User: How does a small helical binder grip a site where greasy side chains lie among charged ones? The target is an ABM domain-containing protein from Methanobacteriaceae, and the binder has 91 residues.

Target: MIIVNATITAKPGKRDELISKSQDLIKATRLEPGCISYNLYASTEDEDALVMIEQWENKEVLDTHMQTEHFKAFGVAIGDILAEELGIDLYSAEKV

Starting binder: SSLDAMDELARVIREVGQPDPAEIFEAIARELIRRYAADLGTEAGRFLRRLLQEQADELRANPGMSREQVRDDIAAIVFQFRYPRALERSQ

A model of the two together, with the target as the first chain:
Amino acid sequence: MIIVNATITAKPGKRDELISKSQDLIKATRLEPGCISYNLYASTEDEDALVMIEQWENKEVLDTHMQTEHFKAFGVAIGDILAEELGIDLYSAEKV
Amino acid sequence: SSLDAMDELARVIREVGQPDPAEIFEAIARELIRRYAADLGTEAGRFLRRLLQEQADELRANPGMSREQVRDDIAAIVFQFRYPRALERSQ
């Protein structure tokens, strides 16, 4: 199993817009073969900080996800409202 | 980053003026290859090259593609490339 923490920092005042623009991505991604879970969380301490916490069956389905139309559309939609580069952390993991 | 990629796109458009879609793609693709030259031998860099080649092929097959569509396609390519690049940098 692959776990992804995608840290997202919105420009000031853009958090709710980022959340809104993520909805189509989240719905479509959850329908992808090999997507175990896909959830967006907002920080309680930093109003501009969010994280997408993702679980994938393997690296191959994650690579396929990055080529989907909904992934590309999201990149276009949020390009001007991010304050900084996405923080991507990838883990190979198993449930205990 | 997304911010850096959007600034770069805006800069290229200003320098080229009112270019046709192929000119926009070629200018930005050349700049991406130059900017990420250190990554070109990595898995992320091979992915970037593949995405750029696919876009070049699509543009050749659809010469009526708008400048806006090319701009959006390039923004998507930069976004797609950032995942494997960020992973490689975090290891």
């Amino acid at each position: 199993m692959i776990i992804v923490n995608a840290t997202i920092t919105a420009k000031p005042g853009k958090r709710d817009e980022l959340i809104s623009k993520s909805q189509d991505l989240i719905k479509a991604t959850r329908l992808e073969p090999g997507c175990i879970s896909y959830n967006l969380y907002a920080s309680t301490e930093d109003e501009d900080a969010l994280v997408m916490i993702e679980q994938w069956e393997n690296k191959e389905v994650l690579d396929t996800h990055m080529q989907t139309e909904h992934f590309k559309a999201f990149g276009v939609a949020i390009g001007d409202i991010l304050a900084e580069e996405l923080g991507i952390d990838l883990y190979s993991a198993e449930k205990v | 980053s997304s911010l850096d990629a959007m600034d770069e796109l805006a800069r290229v458009i200003r320098e080229v003026g009112q270019p046709d879609p192929a000119e926009i793609f070629e200018a930005i693709a050349r700049e991406l290859i130059r900017r990420y030259a250190a990554d070109l031998g990595t898995e992320a860099g091979r992915f970037l090259r593949r995405l750029l080649q696919e876009q070049a092929d699509e543009l050749r097959a659809n010469p009526g593609m708008s400048r806006e569509q090319v701009r959006d396609d390039i923004a998507a390519i930069v976004f797609q490339f950032r995942y494997p690049r960020a992973l490689e940098r975090s290891q």

Expert: It must cover nonpolar surface without stranding charges away from water. Its fourth helix initially lies across target Met66, Phe71 and Ile88, with acidic Glu54 and Glu85 nearby. Every structure and binding outcome here comes from prediction, not measurement.

User: What verdict would you give A86G?

Expert: Unfavourable; predicted binding goes down. Binder Ala86, in helix 4, rests against target Ile88. Glycine removes that methyl group and makes helices more flexible, either of which might hurt this template. The variant cannot be placed reliably.

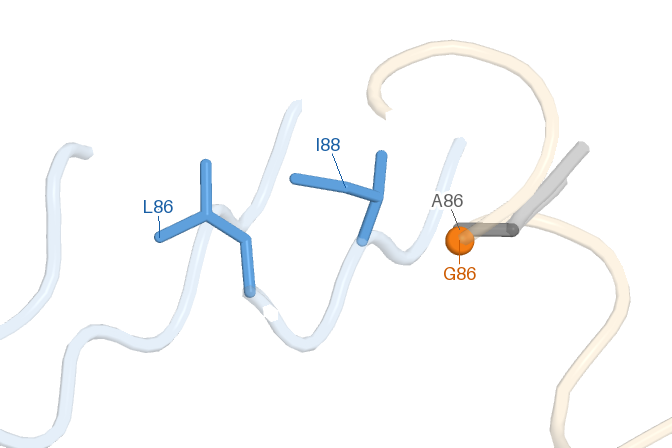
A86G near target Leu86 and Ile88, with the old side chain gray, the new orange and target residues blue. Each close-up shows one of several predicted models, with close polar atoms joined by dashes; the description keeps to bonds found in a majority of the models.

User: Does S2L+F79Y+R82E+A86K hold the target more tightly?

Expert: Seemingly not; its predicted grip loosens, and its position is uncertain. Binder Phe79 nestles among target Phe71, Phe74, Gly75 and Leu86, where a hydroxyl may fit poorly. R82E also puts an acid where arginine met target Glu85. No swap can be blamed individually.

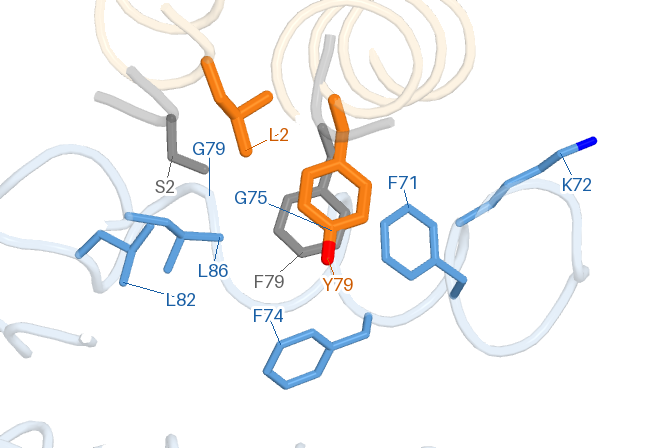
F79Y and S2L with target Phe71, Phe74, Gly75 and Leu86.

User: Explain what E23R does to binding.

Expert: It leaves predicted binding about unchanged, so the template stays. Neither side chain at this helix 2 position steadily contacts the target. Binder Tyr83 loses its hydrogen bond to target Glu54, at no evident cost.

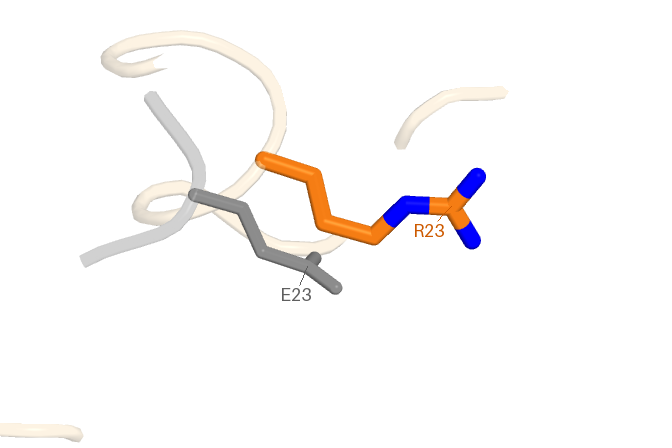
E23R, with no target residue close enough to draw.

User: How would you categorise E43A+D72R+A86N+L87A?

Expert: Affinity-reducing, as predicted, with no dependable pose. Binder Asp72 meets target Val76, Ala86 meets target Ile88, and Leu87 reaches target Lys59 and Leu90. Trimming that leucine plausibly sacrifices nonpolar coverage, though the swaps cannot be separated.

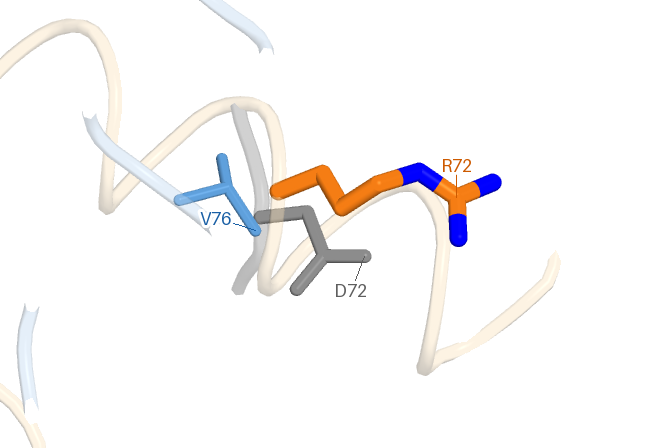
D72R beside target Val76, overlaid on the earlier pose.

User: Relative to the template, is S1N+S2D+A75G tighter or looser?

Expert: Looser in prediction, and its placement is unresolved. Of these binder residues, only Ser1 touches the target, at Glu85. An aspartate near that acid could be repelled, while Gly75 could destabilise the binder's fourth helix.

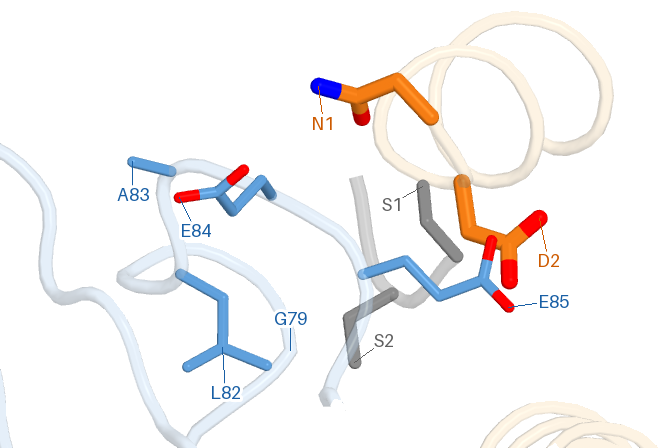
S2D and S1N near target Glu84 and Glu85, overlaid on the earlier pose.

User: Your verdict on D72A+F79M+Y83W?

Expert: Unfavourable; computed binding falls, leaving no trustworthy arrangement. Binder Tyr83 covers target Met66, Phe71 and Ile88 while hydrogen-bonding to Glu54. Tryptophan is bulkier and lacks that hydroxyl, and methionine replaces the flat ring of binder Phe79. Shape may matter beyond greasiness.

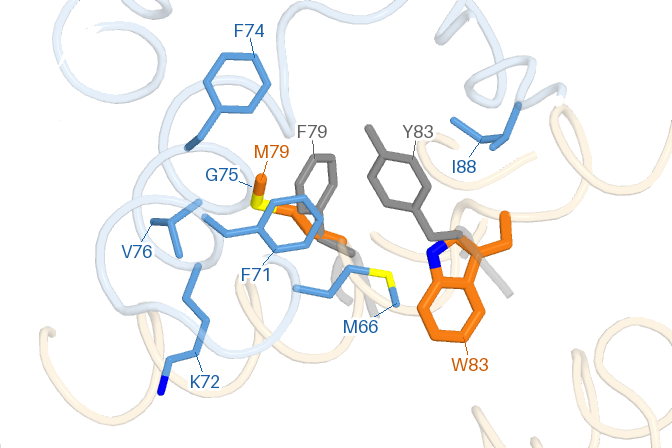
Y83W and F79M near target Met66, Phe71 and Ile88, overlaid on the earlier pose.

User: Does S1K+L87Y+S90H hold on more tightly?

Expert: Seemingly not; the modelled grip weakens. Lysine might suit target Glu85, which binder Ser1 touches, but tyrosine may crowd binder Leu87's place beside target Lys59 and Leu90. Without a reliable pose, both ideas remain conjecture.

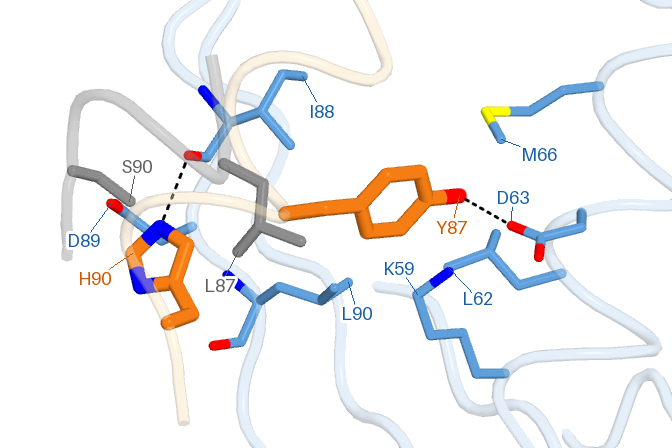
L87Y and S90H near target Lys59, Leu62 and Leu90.

User: What does L3I do to binding?

Expert: It leaves predicted binding roughly level and is not kept. Binder Leu3, in the opening loop, only grazes target Gly79 and Leu82, so a similar hydrophobe may serve equally, although its placement is uncertain.

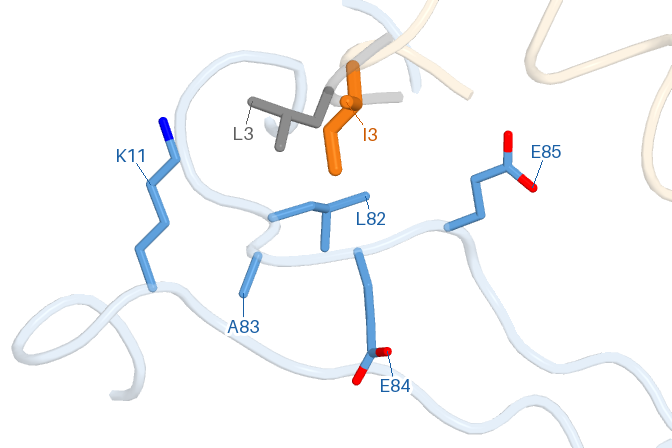
L3I near target Lys11, Leu82 and Ala83.

User: Which category fits A75G+F79L+R82M+L87T?

Expert: Affinity-reducing, by prediction. Binder Phe79 loses the ring that meets the target's phenylalanines, and Leu87 becomes smaller and more polar. Those are plausible costs, but positions 75 and 82 of the same helix change too, and no clear pose emerges.

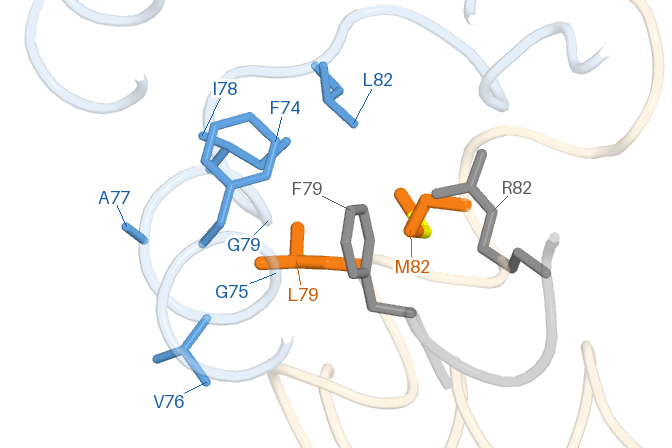
F79L and R82M near target Phe74, Gly75 and Ile78, overlaid on the earlier pose.

User: Is L3A+D72M tighter or looser than the template?

Expert: Looser, according to the prediction. Alanine shortens binder Leu3, and methionine replaces binder Asp72 beside target Val76. A hydrophobe looks reasonable next to valine, so the old contacts explain little, and the new ones are unresolved.

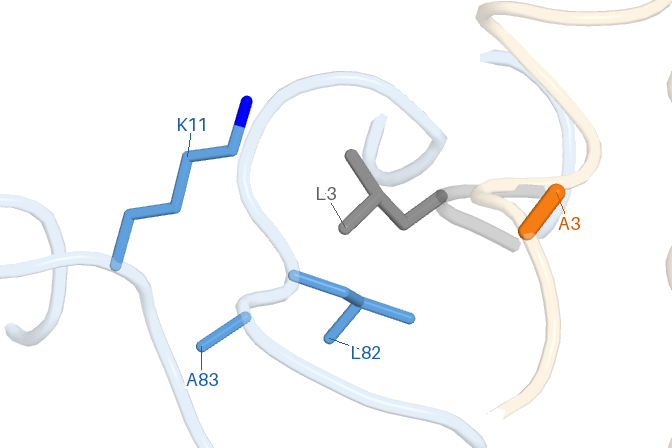
L3A near target Lys11, Leu82 and Ala83, overlaid on the earlier pose.

User: What is the verdict on Q80Y?

Expert: Unfavourable; expected binding drops. Binder Gln80, in helix 4, hydrogen-bonds to the backbone of target Met66 and lies against Phe71 and Lys72. A rigid, larger ring probably cannot reproduce that amide's fit, and the variant finds no convincing position.

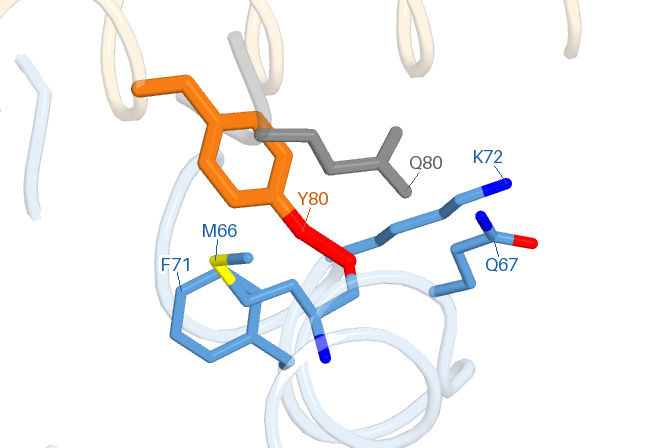
Q80Y near target Met66, Gln67, Phe71 and Lys72.

User: Does S1V+Q80N+Y83K grip more tightly?

Expert: Seemingly not; its predicted hold slackens and its pose is doubtful. Asparagine keeps binder Gln80's amide but may fall short of the target backbone. Lysine could pair with target Glu54, yet gives up binder Tyr83's aromatic coverage.

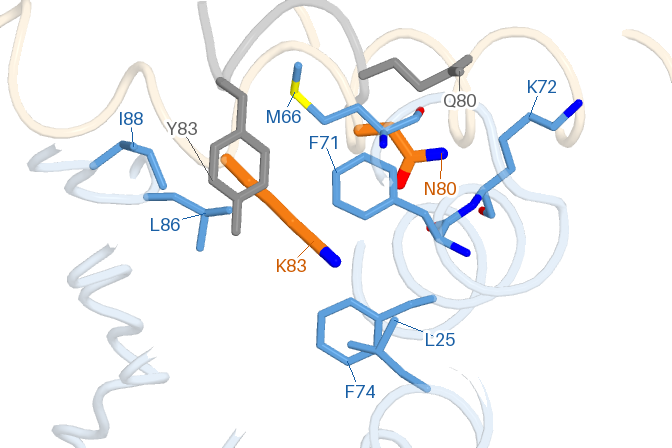
Y83K and Q80N near target Met66, Phe71 and Ile88, overlaid on the earlier pose.

User: Explain the effect of S2G+D4T+D39E+R82M.

Expert: It enhances predicted binding and becomes the template. Binder Thr4 now touches target Glu84 and Glu85, which aspartate may have repelled. Gly2 brushes target Ala83, Met82 grazes target Glu85 and Ile88, and Glu39 makes no steady contact. Target Glu85 gains a backbone hydrogen bond from binder Ala5 and a salt bridge from binder Arg35. No single swap can claim the credit.

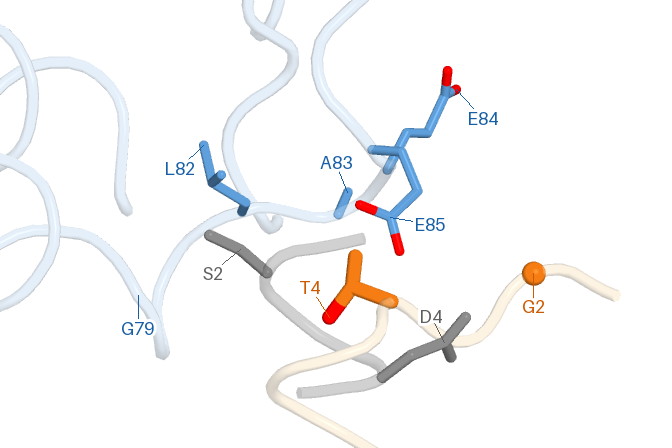
D4T and S2G near target Ala83, Glu84 and Glu85.

User: How would you classify A5F+M82K+Y83M+A86L?

Expert: Strongly affinity-reducing in prediction, with no settled pose. Binder Tyr83 loses both ring and hydroxyl, while larger side chains replace binder Ala5 and Ala86 beside target Glu85 and Ile88. Lost coverage and crowding could both contribute.

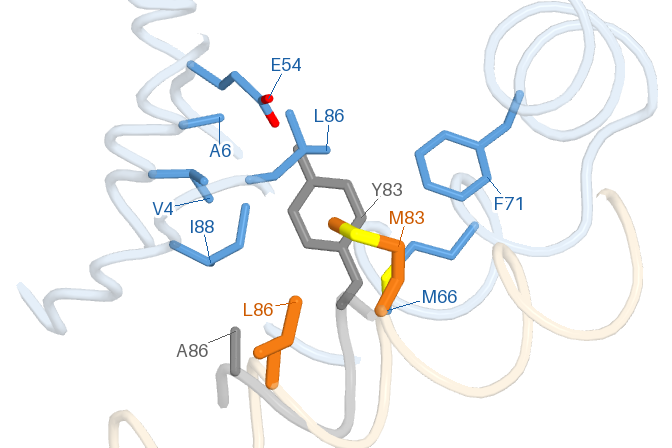
Y83M and A86L near target Glu54, Met66, Phe71 and Ile88.

User: Compared with the template, is F47Y+F79E tighter or looser?

Expert: Far looser, as modelled, and not reliably placed. Binder Phe47, in helix 3, only skims target Gln67. The likelier culprit is glutamate at binder position 79, since burying a charge among the target's phenylalanines costs hydration.

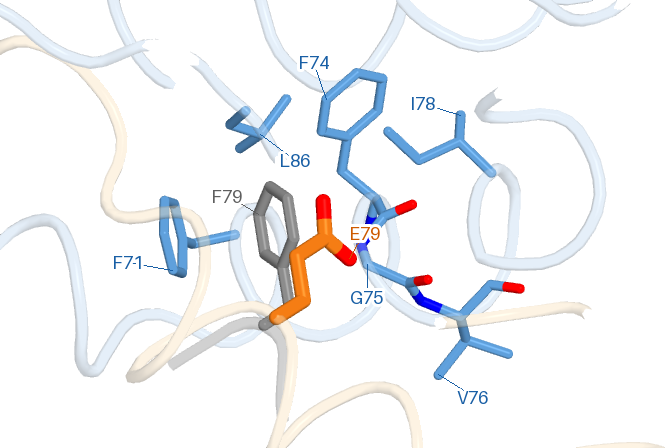
F79E near target Phe71, Phe74 and Leu86, overlaid on the earlier pose.

User: What verdict does R35Q+F79N+M82L+A86Q get?

Expert: Very unfavourable; predicted binding falls sharply. Binder Arg35 loses the charge that pairs with target Glu85, and a small polar amide replaces binder Phe79 in its oily surroundings. Either could matter, but the variant's contacts cannot be established.

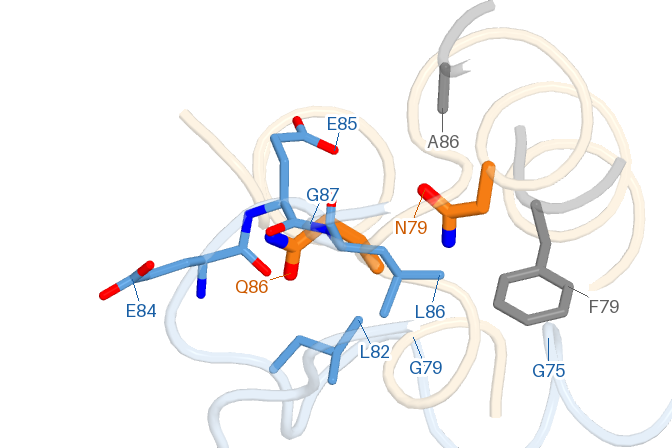
F79N and A86Q near target Gly75, Glu85 and Leu86, overlaid on the earlier pose.

User: Does A86G hold on more tightly in the current template?

Expert: Seemingly yes; predicted binding improves, and the swap is kept. Binder Gly86 only brushes target Ile88 and Leu90, but binder Met82 reaches target Leu86, and binder Ser90 hydrogen-bonds to target Leu90's backbone. Binder Thr4 and Ala5 release target Glu85. Since this swap hurt earlier, its effect evidently depends on context; perhaps the helix can now settle differently.

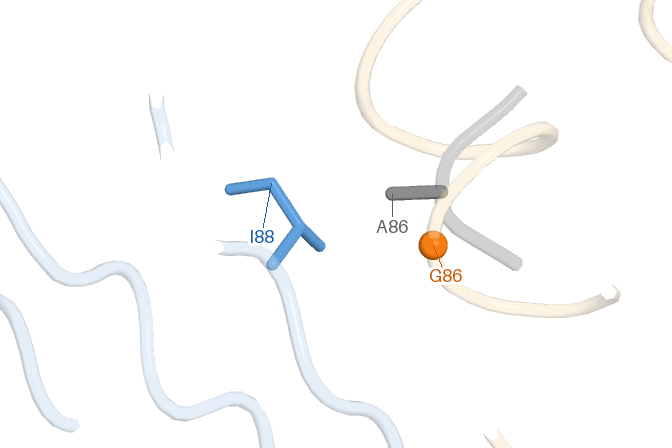
A86G beside target Ile88.

User: What does Q55L+P84L do to binding?

Expert: It enhances computed binding, giving a new template. Binder Leu84 sits against target Met66, which proline only skimmed here, and leucine also suits a helix better. Leu55, in helix 3, makes no steady contact but could contribute indirectly. Binder Phe79 gains target Ile78, and Met82 leaves target Leu86. Target Glu85 regains binder Thr4 and Ala5 while losing binder Tyr36 and Arg85.

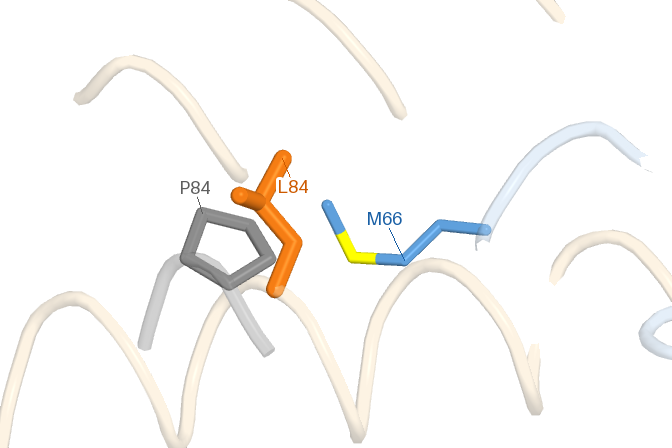
P84L beside target Met66.

User: How would you categorise V16A+E31F+E68R?

Expert: Affinity-enhancing by prediction, and carried forward. None of these positions, in helices 1, 2 and 4, steadily touches the target before or after, so the gain appears indirect. Binder Arg71 forms a salt bridge with target Asp80, binder Ser90 meets target Asp89, and binder Phe47 gains target Met66 as binder Leu87 leaves it.

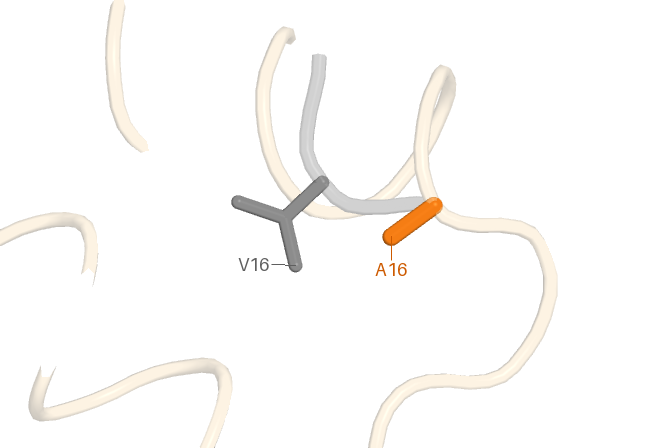
V16A, with the old binder overlaid on the new pose and no target residue close enough to draw.

User: Which design is best overall, and what does this target want?

Expert: That last variant, whose predicted binding far exceeds the starting binder's and whose interface is confidently modelled.

Final binder: SGLTAMDELARVIREAGQPDPAEIFEAIARFLIRRYAAELGTEAGRFLRRLLQELADELRANPGMSRRQVRDDIAAIVFQFMYLRGLERSQ

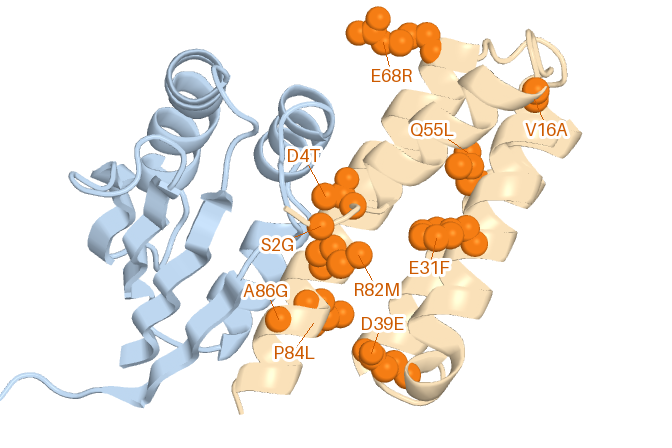
The final complex, target pale blue and binder pale orange, with side chains changed from the start as orange spheres.

The predictions favour an interface carried by the binder's fourth helix. Phe79 supplies a nonpolar ring for target Phe71, Phe74, Ile78 and Leu86. Gln80 offers an amide to the backbone of target Met66, and Tyr83 covers that methionine and Ile88 while reaching Glu54. Leucines at binder positions 84 and 87 extend coverage over target Met66, Leu62 and Leu90.

At the rim, they favour neutral Thr4 beside the target's glutamates, with binder Asp7 and Arg71 pairing with target Lys11 and Asp80. Glycine at binder position 86 helps only in the later context. They disfavour tyrosine at binder position 80, and every variant replacing Phe79, Tyr83 or Leu87 fares worse, although those swaps always come with others.